# Mutating a nanobody against Enterococcus thioredoxin

The target is thioredoxin from Enterococcus: MIIPKSIEELAGYAEKGKNVFFFTADWCGDCNFIKPQMPEIEAEFPQFKFIQVDRDEYIDVAAEWNIFGIPSFVVVNDGQELGRLVNKNRKTKDEIAGFLQRVEG

The starting nanobody, numbered sequentially along its chain: DVQLVESGGGLVQPGGSLRLSCAASGFTDDTELIGWFRQAPGKEREFIGAIRLKTGSPFYAVSVKGRFTISRDNSKNTLYLQMNSLRPEDTAVYYCAALVVDLRKQRMYMYWGQGTLVTVSS

Predicted structure:
Amino acid sequence: MIIPKSIEELAGYAEKGKNVFFFTADWCGDCNFIKPQMPEIEAEFPQFKFIQVDRDEYIDVAAEWNIFGIPSFVVVNDGQELGRLVNKNRKTKDEIAGFLQRVEG
Amino acid sequence: DVQLVESGGGLVQPGGSLRLSCAASGFTDDTELIGWFRQAPGKEREFIGAIRLKTGSPFYAVSVKGRFTISRDNSKNTLYLQMNSLRPEDTAVYYCAALVVDLRKQRMYMYWGQGTLVTVSS
């Protein structure tokens, strides 16, 4: 999973490529539940780059993208949002994989 | 409990200005942001801007940067949205909102006002 080092790097992924943005925070219990399972999801969907966005570090981005519940996922292809799974509920691996399958087609 | 009540909405001409108010109460040290959103008819709710309560630093969505200003009067617990150079596409219901991060519960909470309508039309 890619962790952007700057707002410019994060913006680059938002403009180009087929990327899944994973909004998270260290204090978030539901995020810490799913994080250990993310490598399996990444392996199942190698066509996507997975970008971990720390909500606290990039709060301006989270706010502008209307991310007010975590963990949350937004899929963007070449600057166009294909779908989102955004809420404050705990998410299972199967829910996330199902979402990604639906977004892909 | 955070409580938010917006006021100041109305009809305004293109190019005009309007100032919205949000009477806010119930803030705690866990309140991280207070800000403004809007929802135009048939569209999803859109972030406008917020103030980080710990620093007092405002930040804005690109769509309104340079035209809208957020300020806060701590003595009155009031958040303001000053809207300048208004356009018809700014027509929306404007909501005041607060974000609370509860570290003990390891969750975040959004609190919303009921909204105030702004119509920008000739």

Every structure and binding effect described here is computed, not measured.

## Aspartate in place of Glu32, valine in place of Leu33, threonine in place of Val101, leucine in place of Arg107

How would these mutations change the binder's engagement with the target?

Prediction: They greatly weaken it.

In the starting binder, Glu32 pairs with target Arg55, Leu33 rests on target Ile59, Val101 meets target Trp27, and Arg107 pairs with target Asp30. The candidate cannot be placed reliably, and no single mutation can be blamed. The starting design remains the running best.

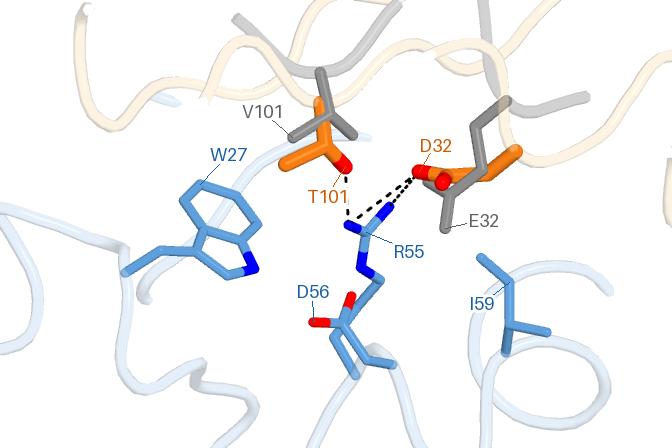
Aspartate in place of Glu32 and threonine in place of Val101, old side chains gray and new orange, with target Trp27, Arg55, Asp56 and Ile59 blue. Dashes in these pictures mark polar contacts in a single prediction; the text follows the consensus of the predictions, so the two can differ.

## Leucine in place of Arg52

Could this mutation weaken the interaction with the target?

Prediction: Unlikely; it should stay similar.

This CDR2 position trades a salt bridge with target Asp60 for nonpolar contact with target Ile59, plausibly an even exchange. The mutation is not kept.

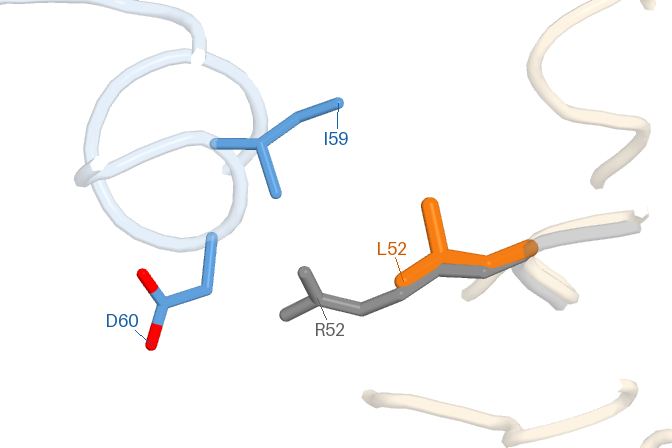
Leucine in place of Arg52, beside target Ile59 and Asp60.

## Glutamate in place of Lys105

Is binding lost with this mutation?

Prediction: No, it is preserved.

Neither side chain at this CDR3 position touches the target consistently, which probably explains why reversing the charge matters little. The binder keeps Lys105.

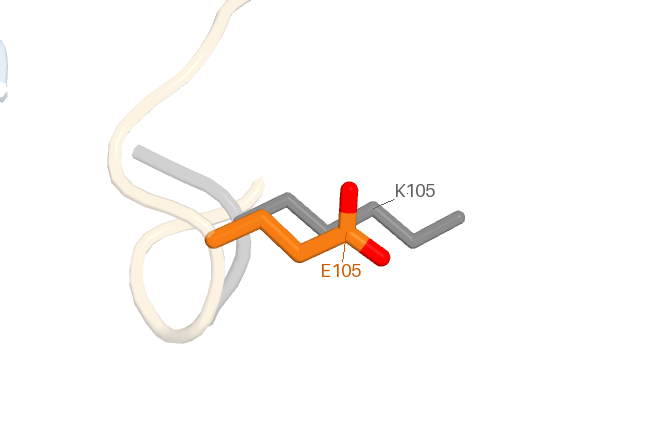
Glutamate in place of Lys105, with no target residue close enough to draw.

## Aspartate in place of Leu33, proline in place of Phe59

What happens to affinity when these mutations are introduced?

Prediction: It falls sharply.

Binder Leu33 had covered target Ile59, while binder Phe59 lay against target Asp60 and Ala63. No dependable bound arrangement emerges. A charge beside a nonpolar patch, or proline's constraint on the backbone, could be responsible. Both are discarded.

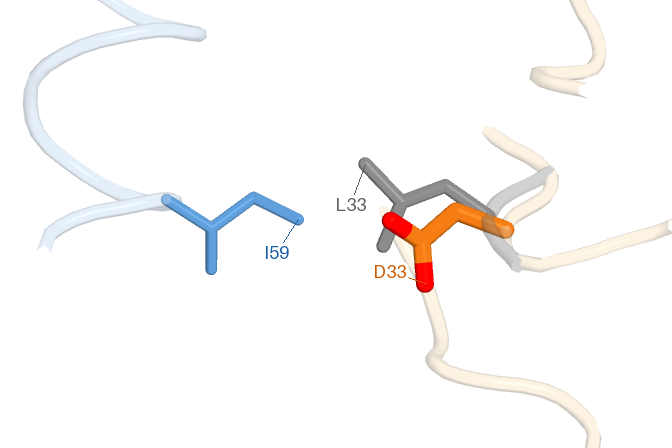
Aspartate in place of Leu33 near target Ile59, overlaid on the earlier pose.

## Tyrosine in place of Glu32, alanine in place of Leu33, tyrosine in place of Arg107, serine in place of Met110

Could these mutations boost the binder's hold on the target?

Prediction: No, they likely reduce binding.

The binder sits differently, with Tyr32 on target Ala63 and Tyr107 on target Phe68, and both positions lose their salt bridges. The smaller Ala33 and Ser110 no longer reach target Ile59 and Phe68. The new aromatic contacts apparently fail to repay these losses, and the running best stands.

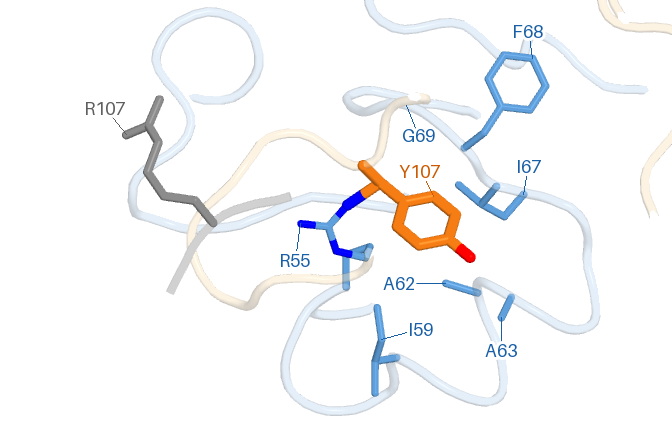
Tyrosine in place of Arg107 near target Ile67, Phe68 and Gly69, with the old binder overlaid on the new pose.

## Leucine in place of Arg52, proline in place of Val101

If the binder carried these mutations, would binding get stronger?

Prediction: No, it would weaken greatly.

The candidate has no convincing placement and is dropped. Because binder Leu52 is tolerated alone, suspicion falls on proline, which may distort CDR3 where Val101 had met target Trp27.

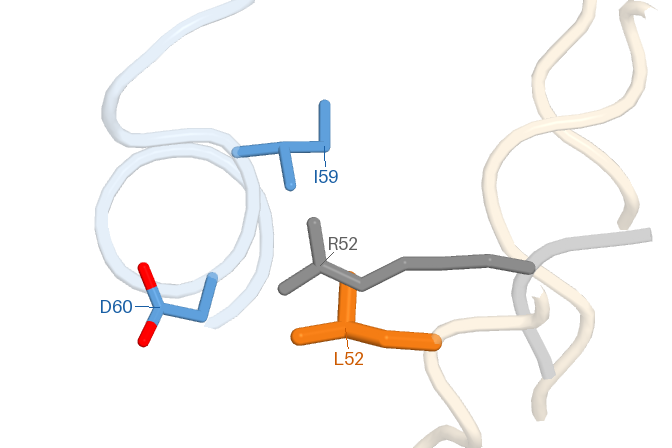
Leucine in place of Arg52, with target Ile59 and Asp60.

## Lysine in place of Glu32, phenylalanine in place of Leu33, threonine in place of Arg52, tryptophan in place of Phe59

How would these mutations change engagement with the target?

Prediction: They weaken it severely.

The binder's salt-bridge partners for target Arg55 and Asp60 are both replaced. Lysine might repel target Arg55, and the bulkier rings might crowd target Ile59 and Ala63, but the complex is too uncertain to tell. None is kept.

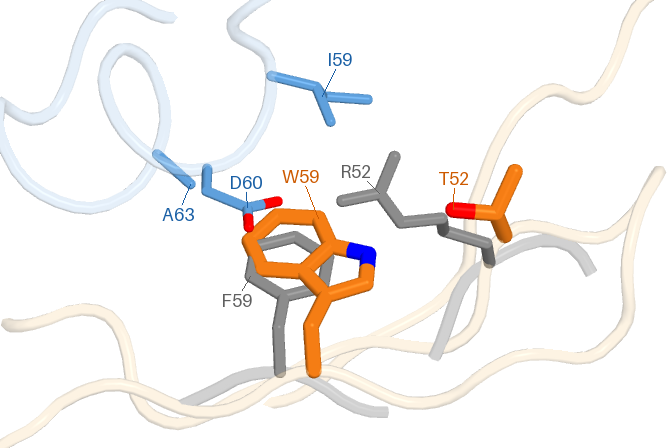
Tryptophan in place of Phe59 and threonine in place of Arg52, near target Ile59, Asp60 and Ala63.

## Phenylalanine in place of Leu33, tyrosine in place of Arg52, methionine in place of Val101, asparagine in place of Met110

Could these mutations weaken the interaction?

Prediction: Yes, likely by a large margin.

The original side chains contact target Ile59, Asp60, Trp27 and Phe68, respectively, while their replacements cannot be positioned with confidence. Polar asparagine may suit target Phe68 poorly, though its effect is not isolated. The running best is unchanged.

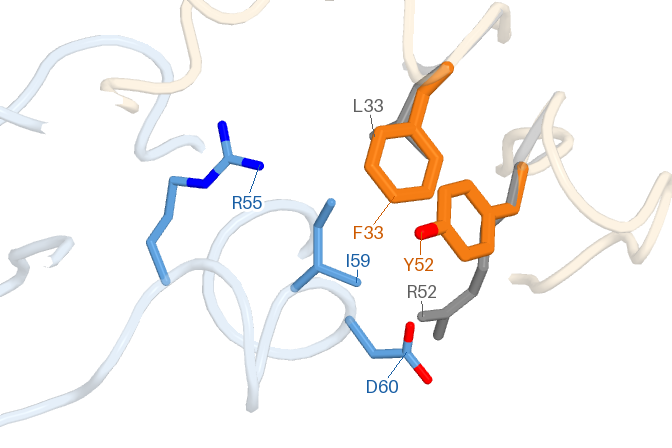
Phenylalanine in place of Leu33 and tyrosine in place of Arg52, overlaid on the earlier pose near target Arg55, Ile59 and Asp60.

## Valine in place of Ile34, tryptophan in place of Leu53

Is binding lost with these mutations?

Prediction: No, it stays about the same.

Neither binder position makes lasting contact with the target before or after, so the size changes probably go unfelt at the interface. Neither is carried forward.

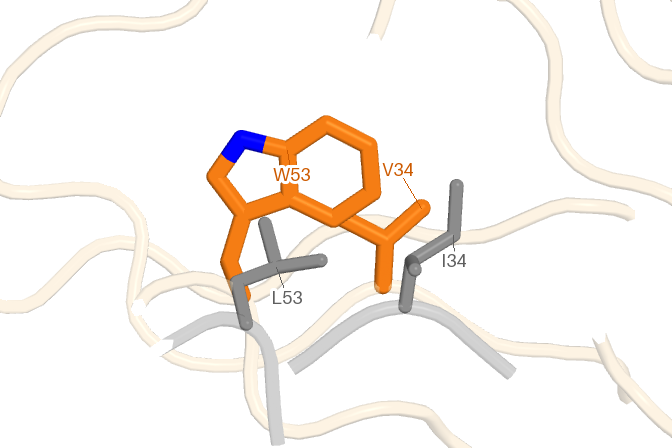
Valine in place of Ile34 and tryptophan in place of Leu53, with no target residue close enough to draw.

## Glycine in place of Glu32, methionine in place of Leu33

What happens to affinity when the binder takes these mutations?

Prediction: It drops steeply.

Both original CDR1 residues lean on target Ile59. Glycine cannot supply the salt bridge to target Arg55 and may loosen the loop, but without a trustworthy complex the cause stays open. The candidate is set aside.

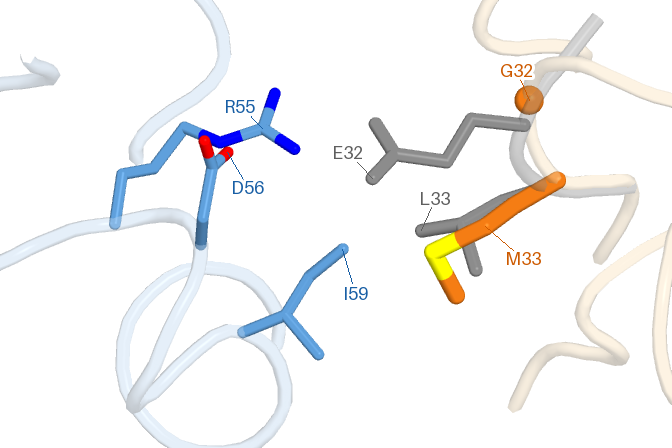
Glycine in place of Glu32 and methionine in place of Leu33, overlaid on the earlier pose near target Arg55, Asp56 and Ile59.

## Tyrosine in place of Leu33, lysine in place of Leu103

Could these mutations boost the binder's hold on the target?

Prediction: Yes, they likely boost binding.

Binder Tyr33 keeps the contact with target Ile59 and extends to Ala63, while binder Lys103 lies against target Trp27 as leucine did. Elsewhere, binder Trp112 reaches target Phe68, and binder Gln106 swaps packing on target Gly29 for a hydrogen bond to its backbone.

These gains seem to outweigh losing binder Arg52's salt bridge to target Asp60 and binder Phe47's backbone hydrogen bond to target Asn66. This candidate becomes the running best.

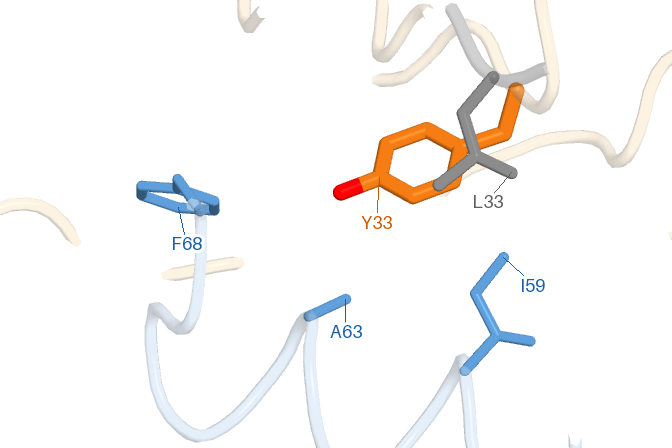
Tyrosine in place of Leu33, with target Ile59, Ala63 and Phe68.

## Aspartate in place of Glu32, leucine in place of Lys103, glutamate in place of Gln106, serine in place of Arg107

If the binder carried these mutations, would binding get stronger?

Prediction: No, it would stay about the same.

The binder's shorter Asp32 still pairs with target Arg55 but leaves Ile59. Binder Leu103 stays on target Trp27, Glu106 rests against target Gly29 without the hydrogen bond, and Ser107 replaces an arginine that by now only grazes the target. New contacts from binder Arg52 to target Asp56's backbone and binder Phe59 to target Ile59 may offset the losses. The running best stands.

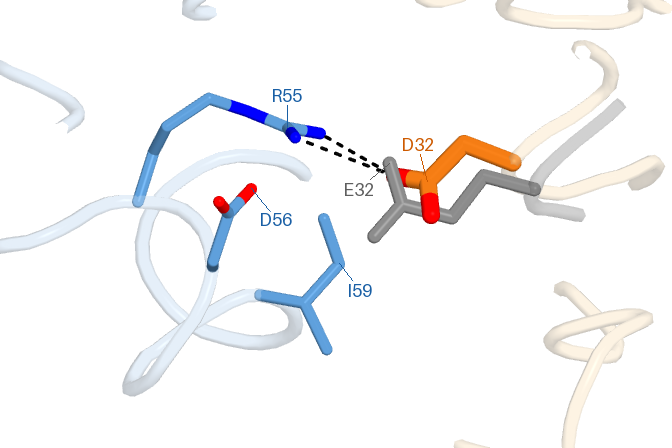
Aspartate in place of Glu32, near target Arg55, Asp56 and Ile59.

## Leucine in place of Tyr33

How would this mutation change engagement with the target?

Prediction: It weakens engagement.

Leucine touches target Ile59 but misses Ala63, and binder Trp112 loses target Phe68. This reversal isolates tyrosine's contribution, suggesting that its ring usefully spans more of the target helix. The binder keeps Tyr33.

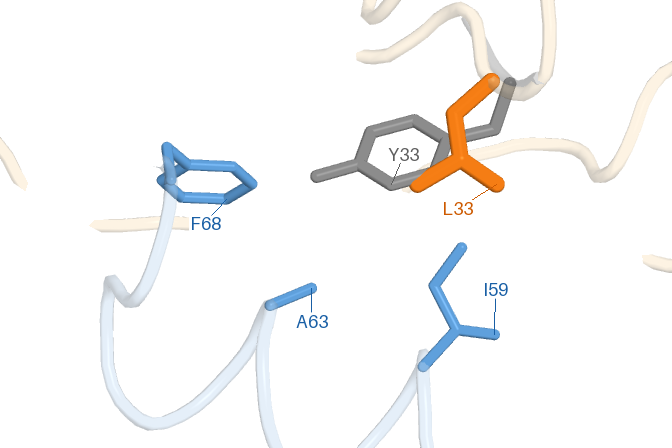
Leucine in place of Tyr33, with target Ile59, Ala63 and Phe68.

## Phenylalanine in place of Met108

Could this mutation weaken the interaction?

Prediction: Yes, it likely weakens it greatly.

Binder Met108 nestles among target Trp27, Arg55, Phe68, Gly69 and Ile70. With phenylalanine, no reliable complex emerges, suggesting that this pocket accepts a flexible chain more readily than a rigid ring. Methionine stays.

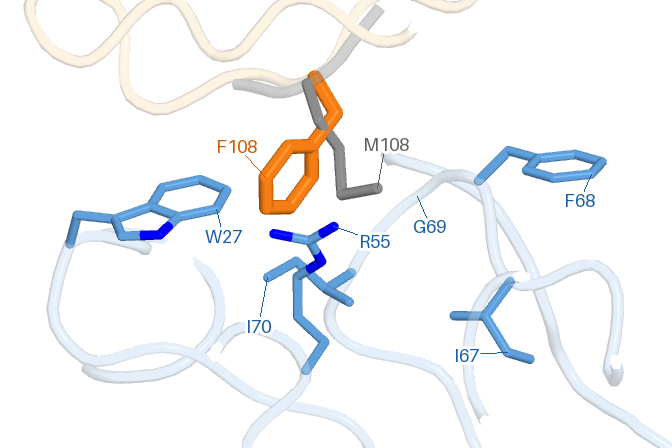
Phenylalanine in place of Met108, overlaid on the earlier pose among target Trp27, Arg55, Phe68 and Ile70.

## Leucine in place of Arg52, serine in place of Thr55, glutamate in place of Gln106, serine in place of Arg107

Is binding lost with these mutations?

Prediction: No, it improves.

Binder Leu52 settles against target Ile59, which arginine now only brushes. Binder Glu106 lies on target Trp27, giving up the hydrogen bond to target Gly29. The binder's position 55 still lacks steady contact, and position 107 remains marginal.

Leucine may help here because arginine no longer has a salt bridge to lose, but the gain belongs to the group. All four mutations enter the running best.

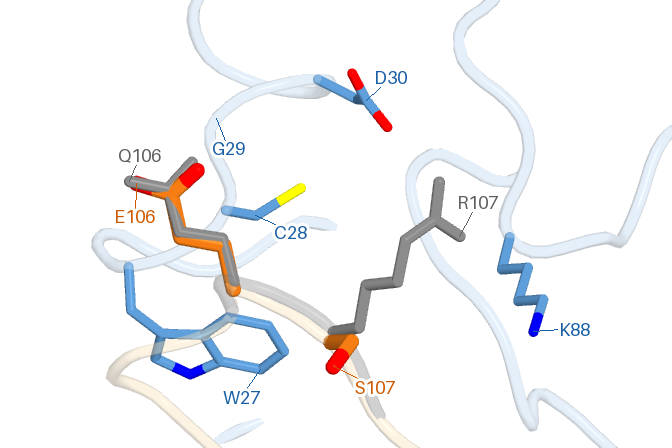
Glutamate in place of Gln106 and serine in place of Arg107, near target Trp27, Gly29, Asp30 and Lys88.

## Aspartate in place of Tyr109

What happens to affinity when this mutation is introduced?

Prediction: It rises.

Binder Tyr109 only skims target Lys88, whereas aspartate forms a salt bridge with it. The charge pair may steady CDR3, since binder Lys103 gains a salt bridge with target Asp56, Glu106 a hydrogen bond to target Gly29's backbone, and Met108 a backbone hydrogen bond with target Lys88. The mutation is kept.

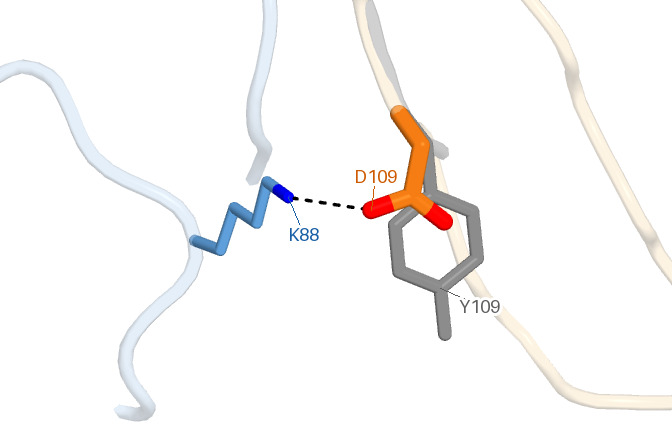
Aspartate in place of Tyr109, beside target Lys88.

## What this target wants from a binder

The best design overall, predicted to bind far better than the start, is: DVQLVESGGGLVQPGGSLRLSCAASGFTDDTEYIGWFRQAPGKEREFIGAILLKSGSPFYAVSVKGRFTISRDNSKNTLYLQMNSLRPEDTAVYYCAALVVDKRKESMDMYWGQGTLVTVSS

Its confidently modelled complex includes the binder's new Tyr33, Leu52, Ser55, Lys103, Glu106, Ser107 and Asp109.

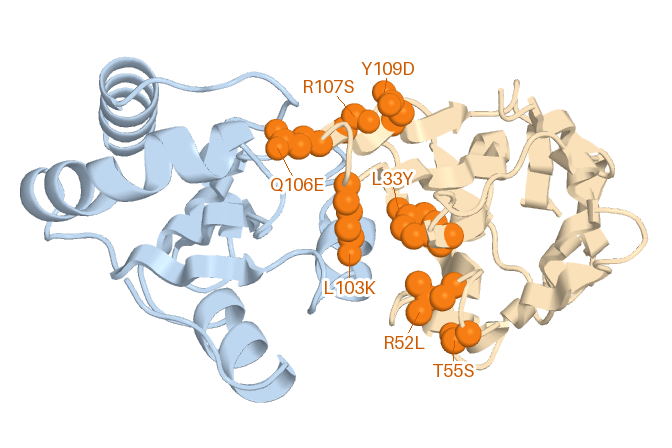
The final complex, target pale blue and binder pale orange, with side chains that differ from the start as orange spheres.

The predictions favor a largely nonpolar interface around the binder's flexible Met108. Binder Phe37, Met110 and Trp112 surround target Phe68, while binder Val101, Lys103 and Glu106 lie against target Trp27. The target helix bearing Ile59 and Ala63 is covered by binder Tyr33, Phe47, Leu52 and Phe59. Complementary charges complete the fit, with binder Glu32, Lys103 and Asp109 facing target Arg55, Asp56 and Lys88.

Single mutations most clearly support tyrosine at binder position 33, methionine at 108 and aspartate at 109. The predictions disfavor phenylalanine at 108. Less certainly, since these come only in combinations, they also argue against proline at 59 or 101, losing the acid at 32, small or charged residues at 33, and polar residues at 110.